# Tuning a nanobody against an ABM domain protein

The target is an ABM domain-containing protein from Pseudomonadota. All structures and binding effects here are computed rather than measured.

Target: MKHLIVSYAIKPDLVEENARLIRAVFDELNAQSPKGLRYAALRDDNGRFVHIVEQADGAPGLEEHASFRAFQKSFGDRCSARPEVRELAIIGAYAMMQDAAEYPAAG

Starting nanobody: QVQLQESGGGLVQAGGSLRLSCAASGGTSRRYMFGWFRQAPGKEREFVAASRWRGGKTYYADSVRGRFTISRDNAKNTVYLEMNSLKPEDTAVYYCAAIISFFFLGTEDLVYQFWGQGTQVTVSS

Computed backbone of the complex, before any changes:
């Protein structure tokens, strides 16, 4: 099982646009429920974003989704510095990867 | 860590062809995406072509589409750039680059983590 962490800072005036593009990705993923992918994106208050991606070998890649390609378009222009990418082995996880789409409407 | 070494550059007449090679060594993963970039004197480094890790998907800069072909041989851990119909404007140092993941589209040099030292291509009129 392969885990990737991607971390980067976004120019202040583009932070909300970057977040909007990411939300569109998750809207599409939650609607399609693709197999072989686990993915979370987080942000802090200072324009830093972290993506944690787990992708099974042979599973369709994120780039097959139009919303992900839209997020990636001009990505470097939004960054204030070079992104950091690391491949990681999982040591453990507890209640981290809850699907936001599983928060039910009241009732 | 992957280490990249380009070869195959040289002098070629306009209209000619050349094949660049990029040998990857040092713990190479099949998850790497590879790209070719070039830099002419006094210009910023620009994207040429990328070969994504999965499905053989490739991307090209408009200035080279139809003339250049990127390919890879995973068994040899080698990436190629076949350059046809070369023009004097193609004169540059060509760099091979790699990133660990397919998270990025790979058309922007900012995201690439590993770089070769470059090989000179000179196209004479």
């Amino acid at each position: 099982m392969k885990h990737l962490i991607v971390s980067y800072a976004i120019k202040p005036d583009l932070v909300e646009e970057n977040a909007r593009l990411i939300r569109a990705v998750f809207d599409e993923l939650n609607a399609q429920s693709p197999k072989g992918l686990r993915y979370a994106a987080l942000r802090d208050d200072n324009g830093r974003f972290v993506h944690i991606v787990e992708q099974a070998d042979g599973a369709p890649g994120l780039e097959e989704h139009a919303s992900f390609r839209a997020f990636q378009k001009s990505f470097g222009d939004r960054c204030s510095a070079r992104p950091e990418v690391r491949e990681l082995a999982i040591i453990g996880a507890y209640a981290m990867m809850q699907d936001a789409a599983e928060y039910p409407a009241a009732g | 860590q992957v280490q990249l070494q380009e070869s195959g550059g040289g002098l070629v007449q306009a209209g000619g062809s050349l094949r660049l090679s990029c040998a990857a060594s040092g713990g190479t993963s099949r998850r790497y995406m590879f790209g070719w970039f070039r830099q002419a004197p006094g210009k910023e480094r620009e994207f040429v072509a990328a070969s994504r890790w999965r499905g053989g998907k490739t991307y090209y800069a408009d200035s080279v589409r139809g003339r250049f072909t990127i390919s890879r041989d995973n068994a040899k851990n080698t990436v190629y750039l076949e350059m046809n119909s070369l023009k004097p404007e193609d004169t540059a140092v060509y760099y091979c680059a790699a990133i660990i993941s397919f998270f990025f589209l790979g058309t922007e040099d900012l995201v690439y983590q590993f770089w070769g030292q470059g090989t000179q291509v000179t196209v004479s009129s």

Numbering is sequential along each chain, not by an antibody scheme.

The binder rests mainly on its third binding loop, CDR3. Its Phe103 sits in a largely hydrophobic pocket formed by target Val6, Tyr39, His51, Val53, Phe68 and Phe71, while its Phe104 lies against target Phe75 and Val85. Binder Arg31 in CDR1, and Arg52 and Lys57 in CDR2, form salt bridges with target Glu87, Glu63 and Glu64, respectively. This is our first working design.

## 1. Positions 105, 108 and 112

Changing leucine 105 to tyrosine, glutamate 108 to aspartate and tyrosine 112 to phenylalanine gives a far worse predicted binder than the working design. The original CDR3 residues touch target Gln72, Gly76 and Arg82. The mutant cannot be placed reliably, so contacts cannot explain the loss.

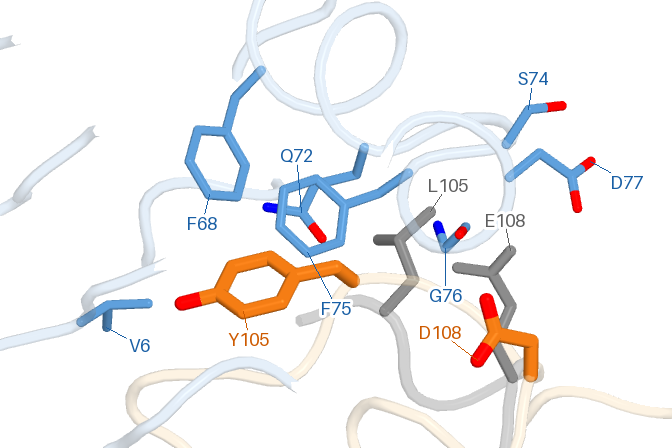
Mutations to Tyr105 and Asp108 overlaid on the earlier pose near target Gln72 and Gly76, with old side chains gray, new ones orange and target residues blue. Only one of the repeated predictions is pictured each time, with dashes for its possible hydrogen bonds; the text counts only contacts that most of the models share.

## 2. Positions 57 and 110

Calculations indicate that lysine 57 to arginine with leucine 110 to methionine favors complex formation. Binder Arg57 keeps the bridge to target Glu64 and adds packing against Glu63, while binder Met110 retains target Gly76 and Pro83 but releases Arg82. Arginine's broad charged group may suit this acidic helix, though neither mutation is tested alone. Both carry forward.

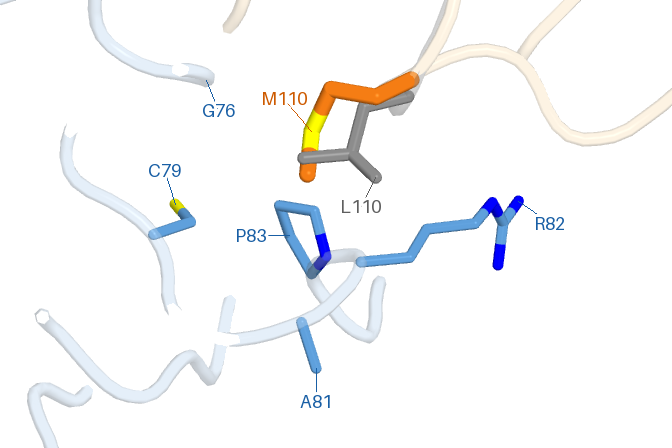
Leucine 110 to methionine beside target Gly76, Arg82 and Pro83.

## 3. Positions 55 and 105

Judged against the working design, glycine 55 to tyrosine with leucine 105 to glutamate diminishes predicted binding. The tyrosine reaches target Gly61, Glu63 and Glu64, but binder Arg57 loses its salt bridge, suggesting competition for that patch. The glutamate gives up leucine's packing against target Arg69 and Gln72.

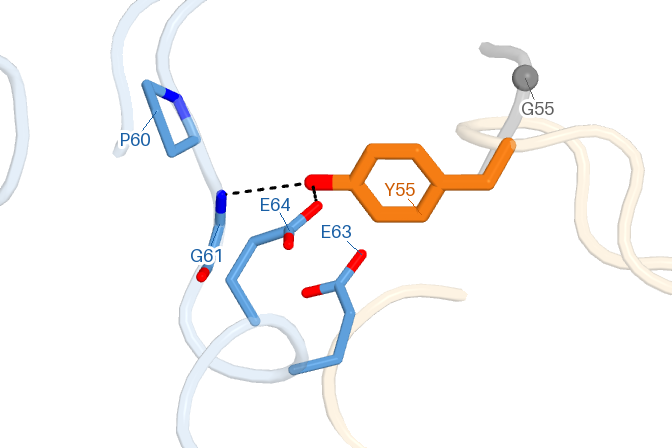
Glycine 55 to tyrosine near target Gly61, Glu63 and Glu64.

## 4. Positions 52 and 108

With arginine 52 to isoleucine and glutamate 108 to aspartate, modelled target engagement falls. Isoleucine still touches target Glu63 but cannot pair with its charge. The shorter aspartate keeps a hydrogen bond to target Gly76 while losing Ser74 and Phe75.

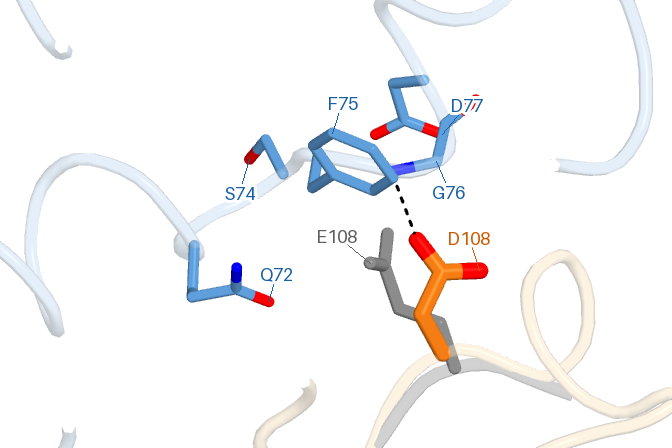
Glutamate 108 to aspartate beside target Ser74, Phe75 and Gly76.

## 5. Positions 34 and 55

The mutant with phenylalanine 34 to valine and glycine 55 to tyrosine is predicted to bind about as well as the working design. Position 34 makes no lasting target contact either way, and the tyrosine meets only target Gly58, in a loop. Neither mutation is kept.

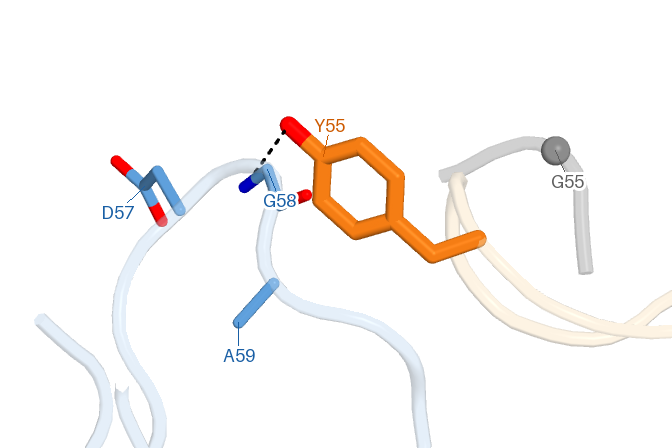
Glycine 55 to tyrosine near target Gly58, with the old binder overlaid on the new pose.

## 6. Positions 57, 102, 105 and 110

Together, arginine 57 to leucine, phenylalanine 102 to tyrosine, leucine 105 to asparagine and methionine 110 to tyrosine strongly disfavor the computed complex. In order, these positions lose the bridge to target Glu64 and packing against target Leu4, Arg69 and Gly76. The losses plausibly add up.

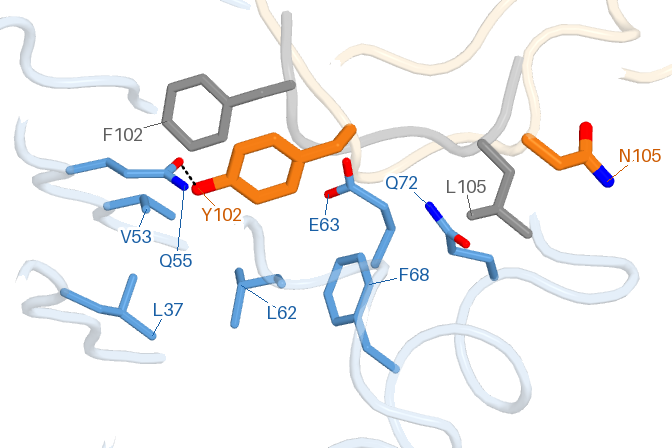
Mutations to Tyr102 and Asn105 near target Val53, Gln55 and Gln72.

## 7. Positions 103 and 105

Phenylalanine 103 to leucine with leucine 105 to glutamine confers weaker predicted binding than the working design has. The smaller residue stays in the pocket but loses target Tyr39, Val53 and Phe71, perhaps leaving it underfilled. The glutamine only grazes target Gln72 and Lys73.

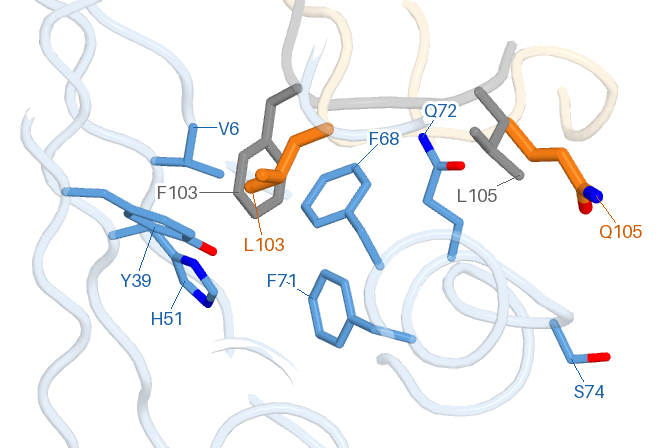
Mutations to Leu103 and Gln105 near target Tyr39, Phe71 and Gln72.

## 8. Positions 31, 54, 57 and 100

Arginine 31 to isoleucine, arginine 54 to valine, arginine 57 to glycine and isoleucine 100 to threonine reduce modelled engagement. The bridges to target Glu87 and Glu64 disappear, as does packing from position 100 onto Glu87. Removing so much positive charge probably suits these acidic patches poorly.

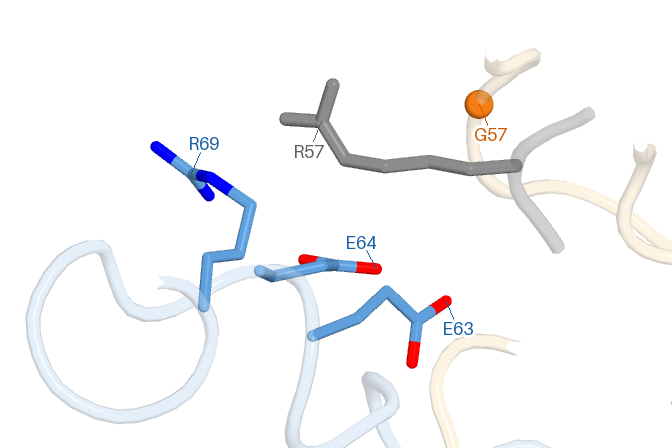
Arginine 57 to glycine beside target Glu63, Glu64 and Arg69.

## 9. Positions 54, 102 and 112

Arginine 54 to lysine, phenylalanine 102 to tyrosine and tyrosine 112 to leucine make a much worse predicted binder. Beforehand, binder Phe102 lies against target Leu4, Val53 and Gln55, and the backbone of binder Tyr112 bonds to target Arg82. No dependable pose emerges afterward, leaving the cause open.

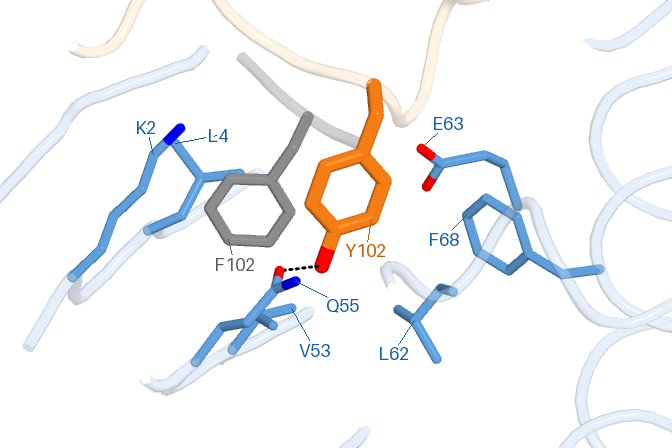
Phenylalanine 102 to tyrosine with target Leu4, Val53 and Gln55.

## 10. Positions 56, 103 and 105

In the calculations, glycine 56 to serine, phenylalanine 103 to asparagine and leucine 105 to phenylalanine heavily disfavor complex formation. A small polar amide seems a poor substitute for the pocket's ring, but the mutant's placement is too uncertain to confirm this.

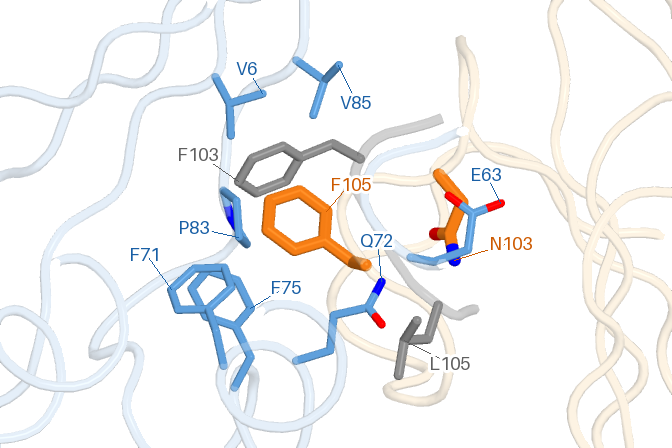
Mutations to Asn103 and Phe105 with target Val6, Phe71 and Gln72.

## 11. Positions 102 and 103

Against the working design, phenylalanine 102 to tyrosine with phenylalanine 103 to leucine lowers predicted binding. The tyrosine keeps only target Leu4, and the leucine misses target Tyr39, His51 and Phe71. Incomplete pocket filling may again contribute.

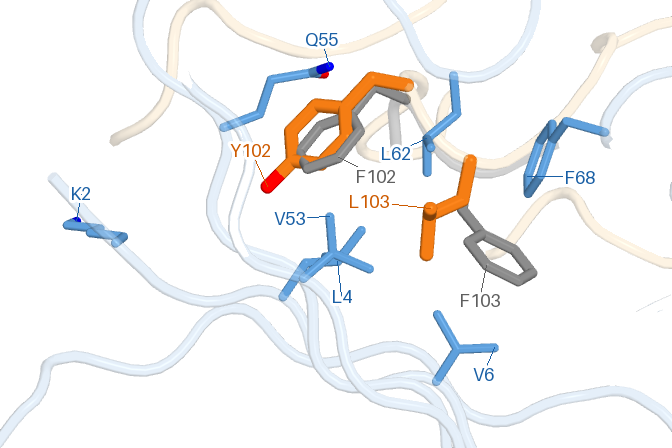
Mutations to Tyr102 and Leu103 near target Leu4, Val6 and Phe68.

## 12. Positions 52, 57, 100 and 101

With arginine 52 to glutamine, arginine 57 to methionine, isoleucine 100 to leucine and serine 101 to leucine, modelled engagement declines. Both leucines meet target Leu4, and the one at 100 also spans target Val85 to Glu87. That extra packing apparently fails to offset losing the bridges to target Glu63 and Glu64.

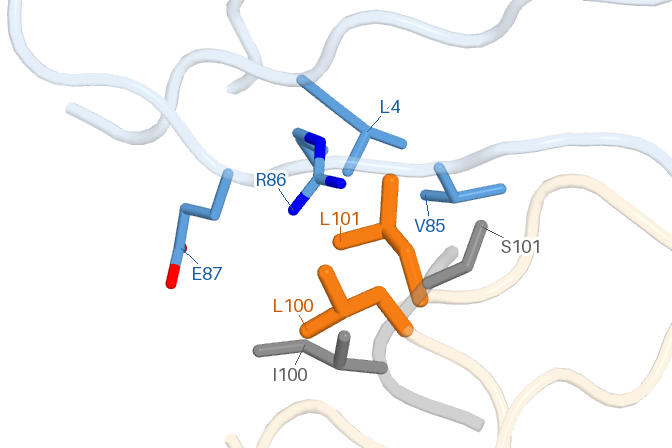
Mutations to Leu100 and Leu101 beside target Leu4, Val85 and Glu87.

## 13. Positions 31, 101 and 103

Arginine 31 to lysine, serine 101 to aspartate and phenylalanine 103 to glycine yield a better predicted binder, and all three carry forward. Local contacts do not explain this: the lysine loses the bridge to target Glu87, the aspartate has no stable partner, and the glycine keeps only a backbone bond to target Gln72.

The pose shifts, however. Binder Phe104 now occupies the pocket, binder Leu105 covers target Phe75, Pro83 and Val85, and binder Arg54 replaces Arg52 in pairing with target Glu63. Glycine's flexibility may permit this rearrangement.

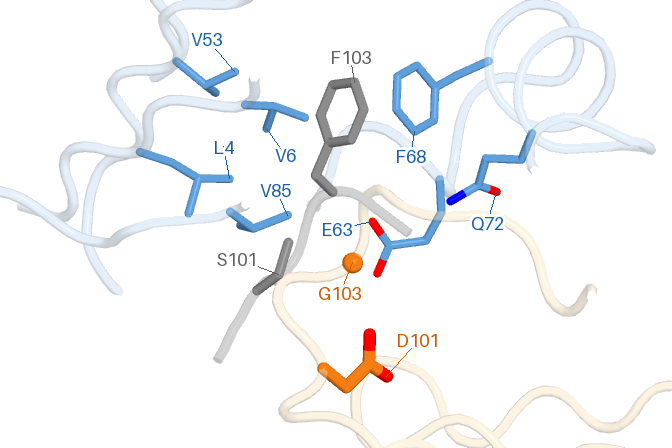
Mutations to Asp101 and Gly103 near target Leu4, Phe68 and Gln72.

## 14. Positions 54, 102, 103 and 110

Arginine 54 to serine, phenylalanine 102 to methionine, glycine 103 to arginine and methionine 110 to tryptophan are calculated to disfavor the complex greatly. The replaced residues contact target Glu63, Leu4, Gln72 and Gly76, among others. Without a trustworthy new pose, we cannot tell which change matters.

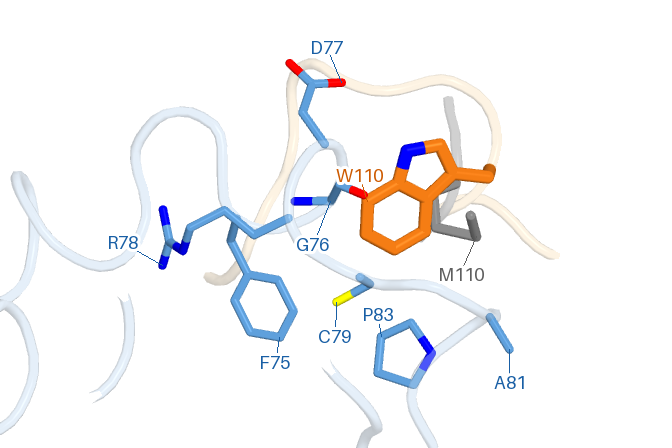
Methionine 110 to tryptophan overlaid on the earlier pose near target Gly76, Cys79 and Ala81.

## 15. Positions 103 and 105

Compared with the working design, glycine 103 to asparagine with leucine 105 to proline weakens predicted binding. The asparagine meets target Glu63 and Phe68, but the proline keeps only target Phe75. The binder shifts and its Arg54 loses the bridge to target Glu63. Both mutations restrict the backbone, possibly reshaping the loop.

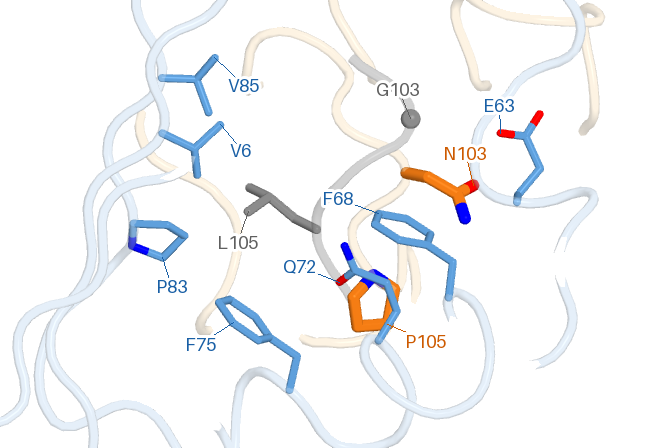
Mutations to Asn103 and Pro105 near target Glu63, Phe68 and Phe75.

## 16. Positions 102 and 104

Phenylalanine 102 to isoleucine with phenylalanine 104 to asparagine sharply reduces modelled engagement. In a shifted pose, the isoleucine retains target Leu4 but loses Val85 and Glu87, and the asparagine merely brushes target Phe68 and Gln72. Removing the ring that now fills the pocket is a likely cause.

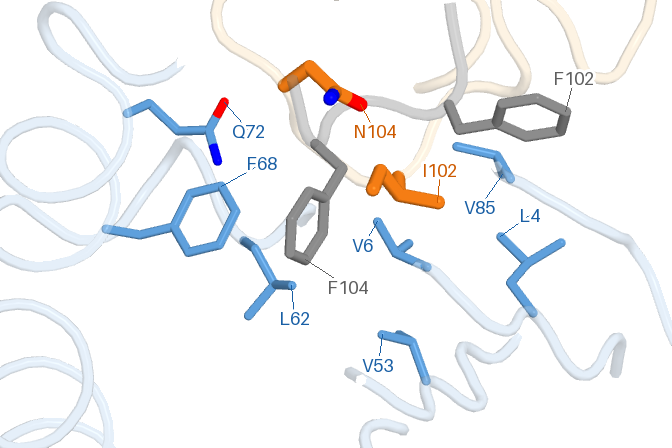
Mutations to Ile102 and Asn104 near target Leu4, Phe68 and Gln72.

## 17. Positions 99, 100, 105 and 108

Isoleucine 99 to valine, isoleucine 100 to leucine, leucine 105 to glutamate and glutamate 108 to aspartate produce a better predicted binder, and all are kept. Positions 99 and 100, previously without steady contacts, both reach target Val85, and the leucine adds target Leu4, Arg86 and Glu87. The glutamate rests against target Gln72, while the aspartate holds only target Gly76.

The pose moves again, placing binder Phe102 in the pocket and pairing binder Lys31 with target Asp57 and Glu87. Three of these mutations appear earlier in losing mutants, so their value probably depends on their companions and the pose.

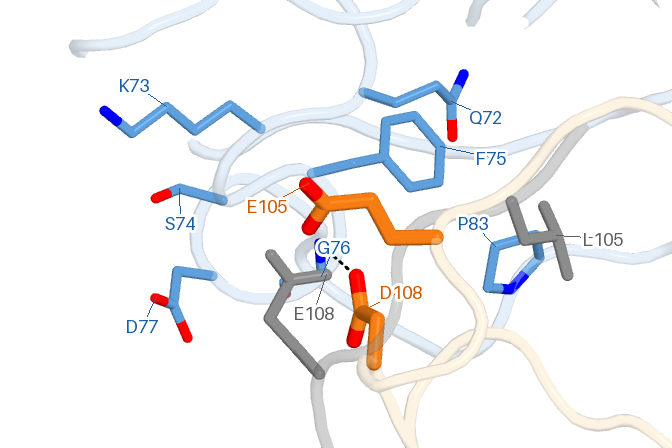
Mutations to Glu105 and Asp108 beside target Gln72, Phe75 and Gly76.

## What this target wants

Mutant 17 is the best design overall, with far better predicted binding than the start.

Final nanobody: QVQLQESGGGLVQAGGSLRLSCAASGGTSRKYMFGWFRQAPGKEREFVAASRWRGGRTYYADSVRGRFTISRDNAKNTVYLEMNSLKPEDTAVYYCAAVLDFGFEGTDDMVYQFWGQGTQVTVSS

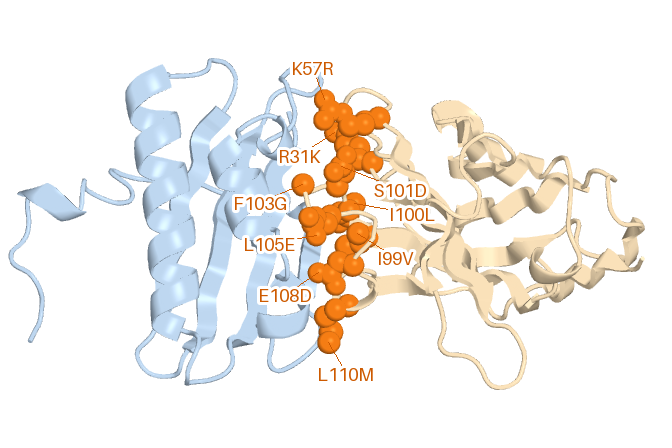
The final complex, with the target pale blue, the binder pale orange and side chains that differ from the start as orange spheres.

The predictions favor a phenylalanine in the pocket around target Val6, His51, Phe68 and Phe71. Every working design supplies one, from position 103, then 104, then 102. Around it they favor hydrophobic side chains: binder Val99 and Leu100 on the strand bearing target Val85, binder Phe104 and Val111 on target Phe75, and binder Met110 by target Gly76. The CDR3 backbone also hydrogen-bonds to target Arg82.

At the edges, the predictions favor positive residues facing acidic ones, finally binder Lys31 with target Asp57 and Glu87, and binder Arg52 with target Glu63. They disfavor stripping those charges, or replacing the pocket's ring when no other takes its place. Because every mutant combines changes, these preferences remain inferences about residues acting together.